Scientist: This site on the RNase H family protein from Lactobacillus delbrueckii offers a strand edge, whose backbone needs hydrogen-bond partners, amid nonpolar side chains that need shielding from water. How does a 77-residue minibinder serve both?

The target is: MEMTAFLESLKKLEQLGLTQQTLLFVLNSQYVIKSVSDTKDGPAWMKSWKKRDWKTANGKPVANQELWQDIDRELDKFDSSKLKFAWLRSTVSDAGSDFVDSLLIKRMDE

The starting binder is: SEDEEFAKSVLNILKKTKEKNVIVIRRIPAKDYAEVAAIVKKLIKKLAKNYKFIKALEFPAKDSKYVFAVYIFEPPN

This is the structural model for those sequences.
């Protein structure tokens, strides 16, 4: 699951001493990107999950709650203003230039 | 191929980004992993001229159908 690889990459970056550096994550999953970062489609979903004590609007637990909580704890070690995210589709049929342009959703000024 | 398209996309991102460190995560079907690893090794050799390659991490999925590869690049000296 890409969430697990993302979590482990954060732990590795901590081990490498890179937590305060500008980091661009290129991910295969828009789900992870939209969960952890503000995008043109709205604020990071995790912001709402944290406000609702890890519940959806229906009051049900957020899927993969424990893994997201681990990710949140690791992200606290980083400078959120320096974390950037881009999406890289896994299939070959996509045009490369359009693909890159769609990835430049950026950051937030917080 | 898909792997060559992936490699081209990564190179294009590295050329366009002003960011200091780039972390690429890719999901790879386990049956294709050996072929993909060889192509990525070739990609890494090409990119070493312009970027320091820091690390590759590999994480099998729980069901063993996929391997997640994590590539960490540092900008040139």
């Amino acid at each position: 699951m890409e969430m697990t690889a993302f979590l482990e990459s954060l732990k590795k970056l901590e081990q490498l001493g890179l937590t305060q550096q500008t980091l661009l994550f290129v991910l295969n999953s828009q789900y992870v990107i939209k969960s952890v970062s503000d995008t043109k489609d709205g604020p990071a979903w995790m912001k709402s999950w944290k406000k609702r004590d890890w519940k959806t609007a229906n009051g049900k637990p957020v899927a993969n709650q424990e893994l997201w909580q681990d990710i949140d704890r690791e992200l606290d070690k980083f400078d959120s203003s320096k974390l950037k995210f881009a999406w890289l589709r896994s299939t070959v049929s996509d045009a490369g230039s359009d693909f890159v342009d769609s990835l430049l959703i950026k950051r937030m000024d917080e | 191929s898909e792997d060559e398209e992936f490699a081209k996309s990564v190179l294009n991102i590295l050329k366009k980004t002003k960011e200091k460190n780039v972390i690429v995560i890719r999901r790879i079907p386990a049956k294709d992993y050996a072929e993909v690893a060889a192509i990525v090794k070739k990609l890494i050799k090409k990119l070493a001229k312009n970027y320091k390659f820091i690390k590759a991490l590999e994480f099998p999925a729980k069901d063993s159908k996929y391997v997640f590869a994590v590539y960490i690049f540092e900008p040139p000296n």

Colleague: It pairs its first strand with that edge, lays its helix over target V26 and L88, and rests its other strands against a target helix. Every structure and outcome here is computed, not measured.

Scientist: For binding, is E19W an upgrade or a downgrade?

Colleague: A predicted downgrade. The loop glutamate has no steady contact, while tryptophan reaches target T22, L24 and K84. That added contact doesn't explain the loss. The starting binder remains our working design.

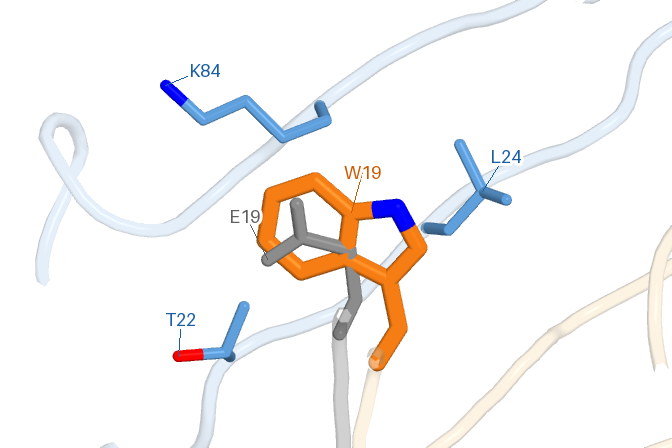
E19W beside target T22, L24 and K84, with the old side chain gray, the new one orange and target residues blue. The close-ups each come from a single predicted structure, whose polar contacts are dashed; the text counts only contacts that most of the models share.

Scientist: Should I13G go into affinity maturation?

Colleague: No, it is predicted to undermine binding severely. I13, in the binder's helix, rests on target V26. Glycine loses that contact, and the binder docks differently. Glycine may also loosen the helix.

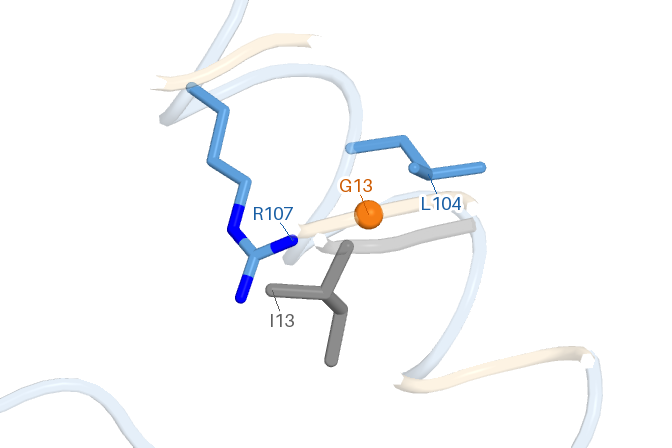
I13G, with the old binder laid onto the new pose, near target L104 and R107.

Scientist: I need a binder at least as good as the working design. Does F59V clear that bar?

Colleague: Yes, and in the predictions it surpasses it, so we keep it. On the second strand, phenylalanine touches target A5 and E8; valine holds both and adds target T4. A compact, strand-favoring side chain may sit better against that helix.

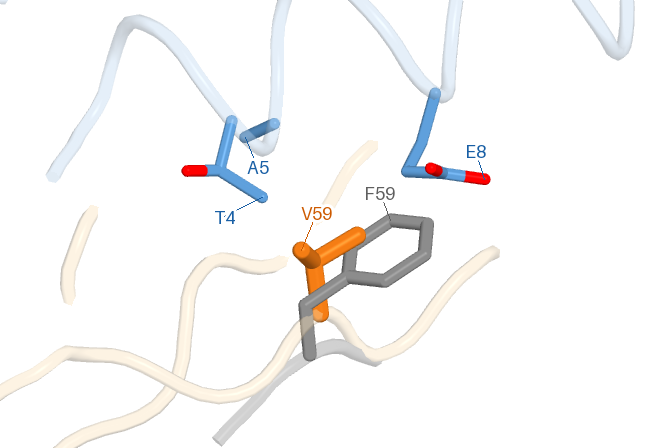
F59V with target T4, A5 and E8.

Scientist: After F6Y, V24I, V59A and K62E, how well does it bind?

Colleague: Less well, by prediction, so we drop them. Y6 in the helix adds target S90, I24 stays on target V26, and loop residue E62 leans on target M1. But A59 keeps only target A5, losing T4 and E8. Alanine may be too small, though this variant doesn't isolate it.

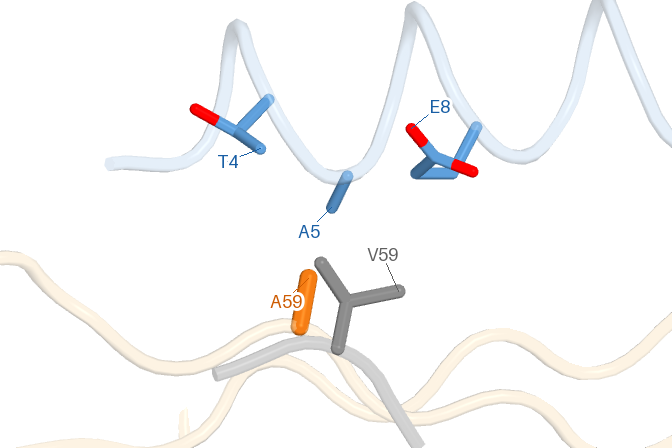
V59A with target T4, A5 and E8.

Scientist: Is the variant with K20M, V22K, V24A and F68L an upgrade or a downgrade?

Colleague: A large predicted downgrade. The old residues cover target T22, L24 and V26 along the edge and target M1, E2 and A5 at the chain's start. The variant cannot be placed reliably, so there are no new contacts to interpret.

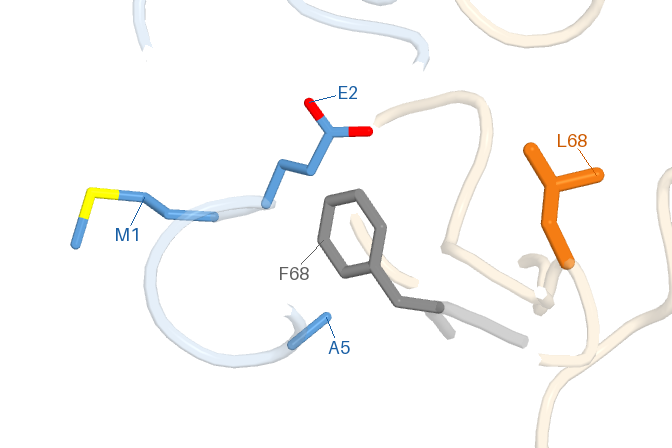
F68L, laid onto the earlier design's pose, with target M1, E2 and A5.

Scientist: Should N21D go forward?

Colleague: No, it weakens predicted binding. N21, on the first strand, pairs its backbone with target T22 and L24. Aspartate only grazes target Q21 and T22, in a different pose. A charge may be costly beside the nonpolar target L23.

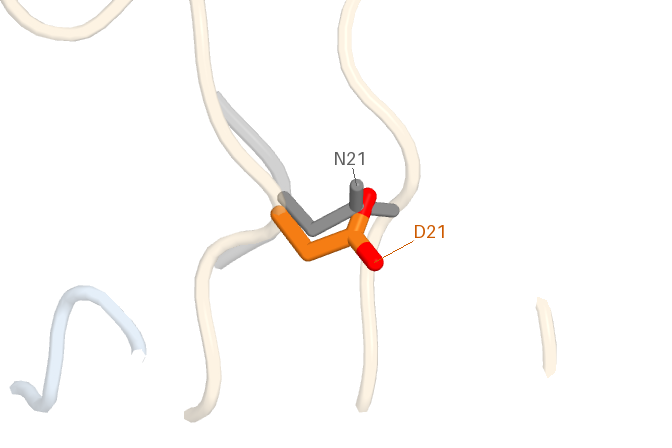
N21D, with the old binder laid onto the new pose and no target residue near enough to draw.

Scientist: Does combining E2S, I13L, K20P and I23R at least match the working design?

Colleague: No, it is predicted to fall far short. The binder sits differently, and all four positions lose their hold, including I23's backbone bonds to target L24 and V26. Arginine probably suits the greasy patch of target L13, L23 and F25 poorly, but the other changes may share the blame.

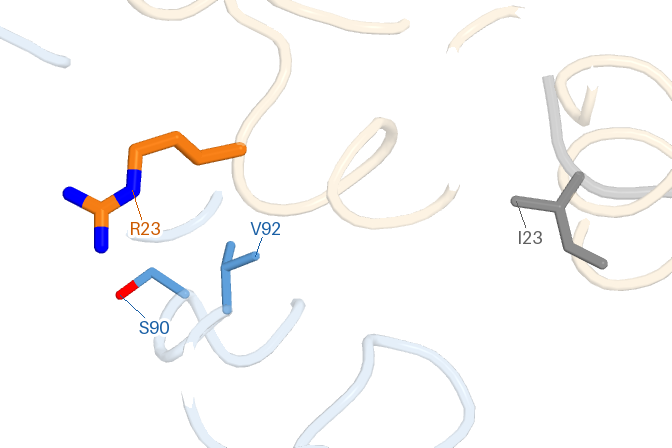
I23R, with the old binder laid onto the new pose, near target S90 and V92.

Scientist: How well does it bind after K55S and F68Y?

Colleague: Better, the predictions say, and both join the working design. On the second strand, K55S removes a positive charge near target K12, plausibly easing repulsion. On the third, Y68 keeps phenylalanine's contacts with target M1, E2 and A5. Either change could be responsible.

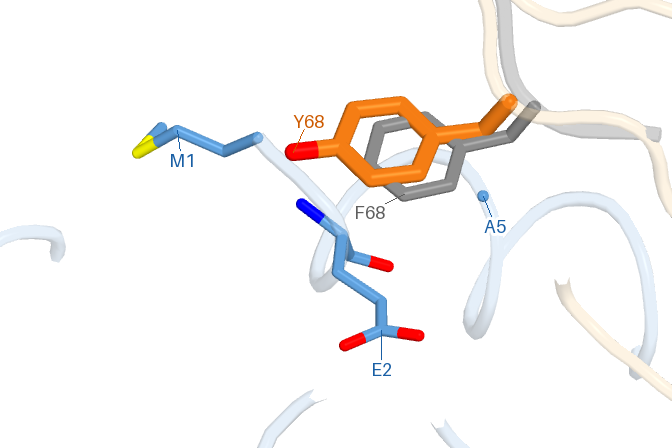
F68Y with target M1, E2 and A5.

Scientist: E5V, I25W, A61Y and Y68F: upgrade or downgrade?

Colleague: A steep predicted downgrade. W25 adds target V32 but loses the backbone bond to target V26, so its bulk may pry the paired strands apart. V5 merely brushes the target, Y61 leans on target M1, and F68 keeps the same partners.

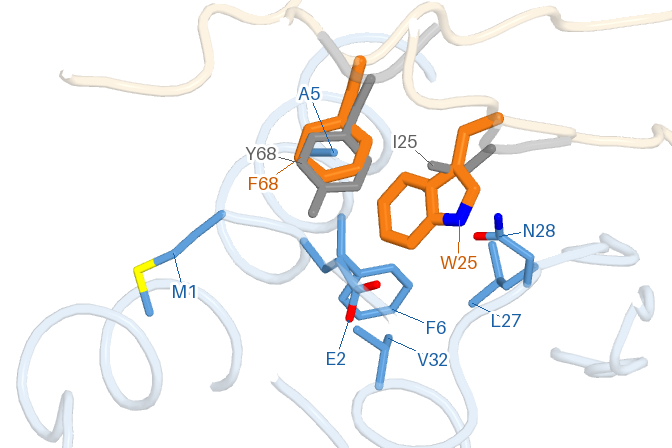
I25W and Y68F with target M1, E2, A5, F6, L27 and V32.

Scientist: Do E5Y, K20S, V22I and I23M belong in the maturation round?

Colleague: No, modelled binding is far worse. I22 gains closer contact with target L24, but Y5 finds no steady partner and S20 loses the loop's hydrogen bonds to target T22. M23 keeps its backbone pairing while trading target L13 and L23 for S9. Unbranched methionine may fit that patch less well.

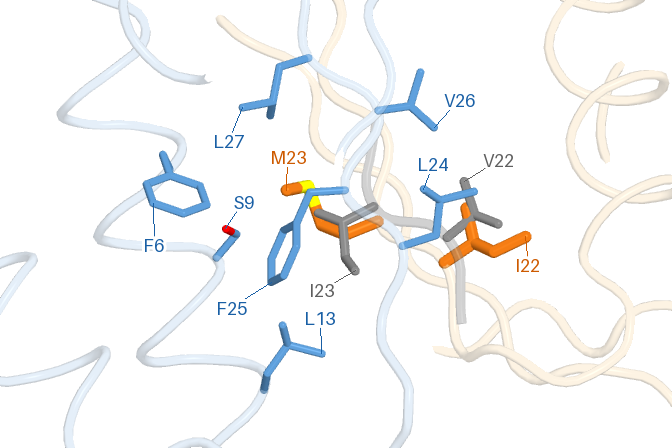
I23M and V22I with target S9, L13, L24, F25 and V26.

Scientist: Does the variant with V10Y, E19T, R27Y and Y68L clear the bar?

Colleague: No, it is expected to miss widely. In the working design, E19 forms a salt bridge with target K84, R27's backbone bonds to target S90, V10 skims target L88, and Y68 covers the target's first residues. No trustworthy pose emerges for the variant, so the cause stays open.

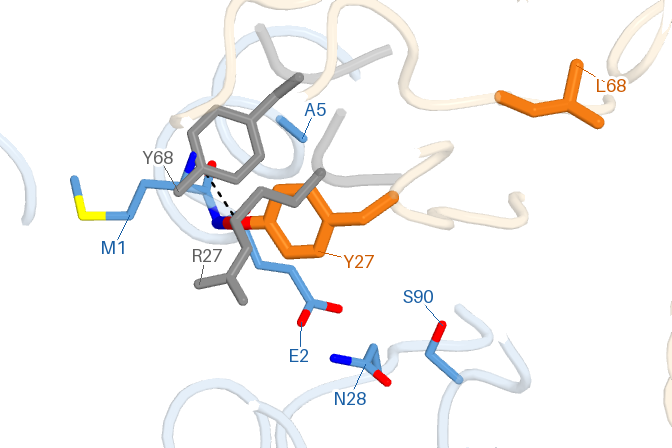
R27Y and Y68L with target M1, E2, A5, N28 and S90.

Scientist: After K20Q, L57F, V70E and I72F, how does it bind?

Colleague: Less well, as computed. F57 keeps target E8 and K12, and F72 leaves target K12 while reaching L16 and L18. Q20 loses the hydrogen bonds to target T22, and V70E swaps valine on target S9 for a charge against target A5. Either of those two might hurt.

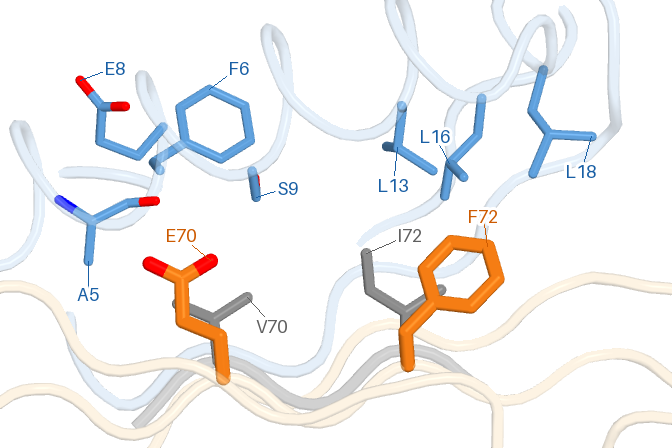
I72F and V70E with target A5, S9, L13, L16 and L18.

Scientist: Are E5Q, F6L, K8R and V24F together an upgrade or a downgrade?

Colleague: A large downgrade in predicted binding. The binder shifts, with Q5 bonding to target S97, R8 reaching target L104 and F24 still on target V26. L6 loses the ring's contacts with target L88 and S90, which suggests that the ring helps seat the helix.

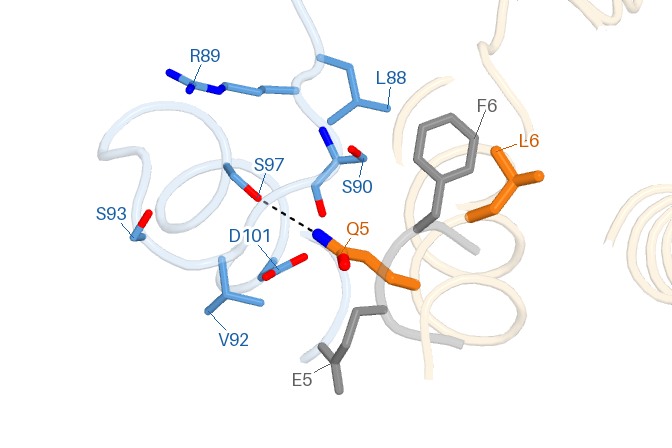
E5Q and F6L with target L88, S90, V92 and S97.

Scientist: Should S9Q, N21I, I23V and I25V go into maturation?

Colleague: Yes, they are predicted to boost binding, and we carry them forward. Q9 stays on target L88. I21 adds target L18 and Q21, while the valines shed some side-chain contact, and all three preserve the backbone pairing. Side chains branched near the backbone favor strands, which may help, though no change earns the credit alone.

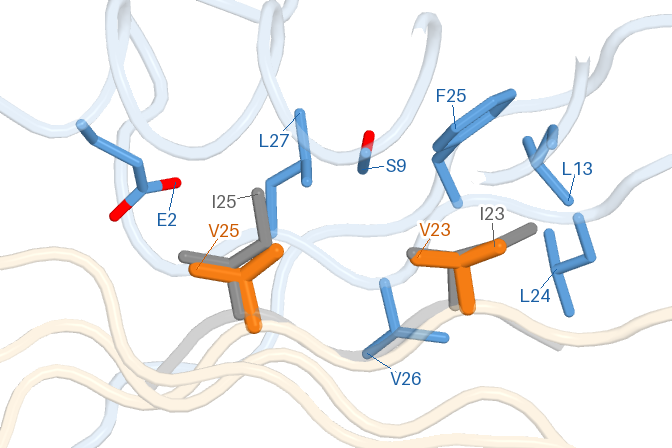
I25V and I23V with target E2, L13, L24, F25, V26 and L27.

Scientist: With F6Y, K20D, Y51F and P75R, is it at least as good as the working design?

Colleague: Yes, it is predicted to be better, and it takes over. Y6 holds target L88 and S90 and adds V92. D20 preserves the bonds to target T22, while loop positions 51 and 75 make no steady contact before or after. F6Y also appears in a losing variant, so its own worth is uncertain.

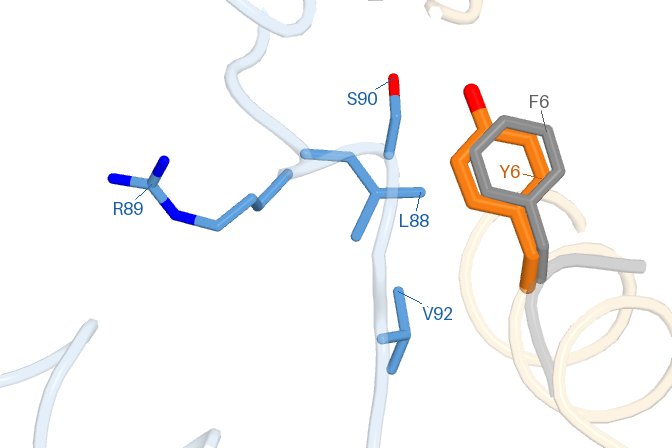
F6Y with target L88, R89, S90 and V92.

Scientist: After V22W and R26H, how well does it bind?

Colleague: Far less well, by prediction. On the first strand, W22 presses more closely on target L24, but H26 gives up arginine's contact with target S90. Binder Y6 and R27 lose that residue too, so a looser grip on the target loop may be the cause.

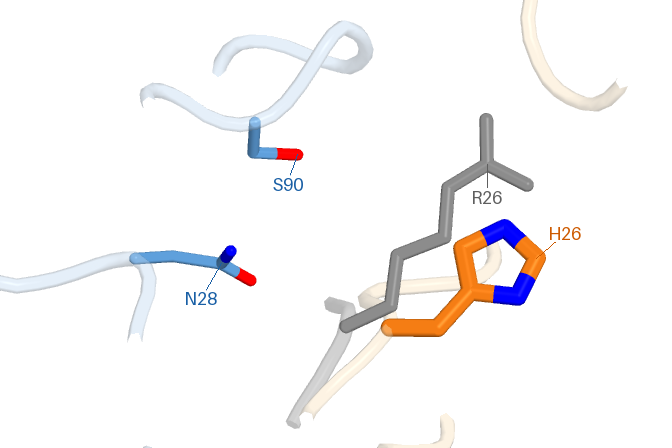
R26H with target N28 and S90.

Scientist: Which design comes out best overall?

Colleague: The one completed by F6Y, K20D, Y51F and P75R. It has a confidently modelled interface and is predicted to bind far better than the start.

Its sequence is: SEDEEYAKQVLNILKKTKEDIVVVVRRIPAKDYAEVAAIVKKLIKKLAKNFKFISALEVPAKDSKYVYAVYIFERPN

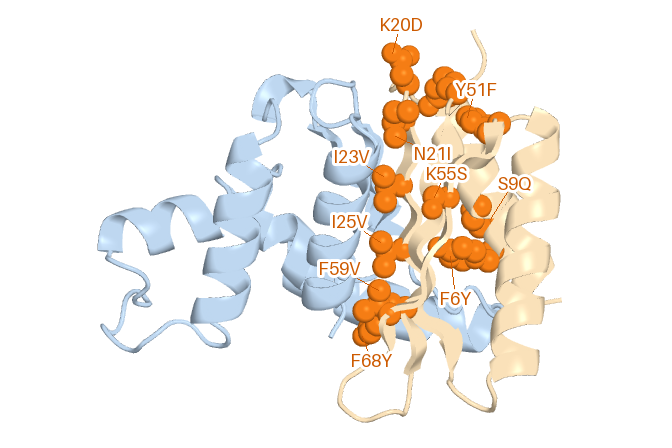
The final complex, with the target pale blue, the binder pale orange and side chains that differ from the start as orange spheres.

Scientist: So what does this target want from a binder?

Colleague: The predictions favor backbone pairing from binder positions 20, 21, 23 and 25 to target T22, L24 and V26, with compact, branched, nonpolar side chains at binder 21, 23 and 25. On the binder's helix, they favor isoleucine at 13 over target V26 and an aromatic ring at 6 over target L88, while binder R26 and R27 hold target S90. Against the target helix, they favor valine at binder 59, tyrosine at 68 and a neutral residue at 55.

In the binder, they disfavor glycine at 13, tryptophan at 19 and aspartate at 21. Less certainly, because those changes come in groups, they disfavor charge at 23 or 70, great bulk at 22 or 25, and losing the ring at 6 or 68. Extra contact seems a poor trade for a lost backbone bond.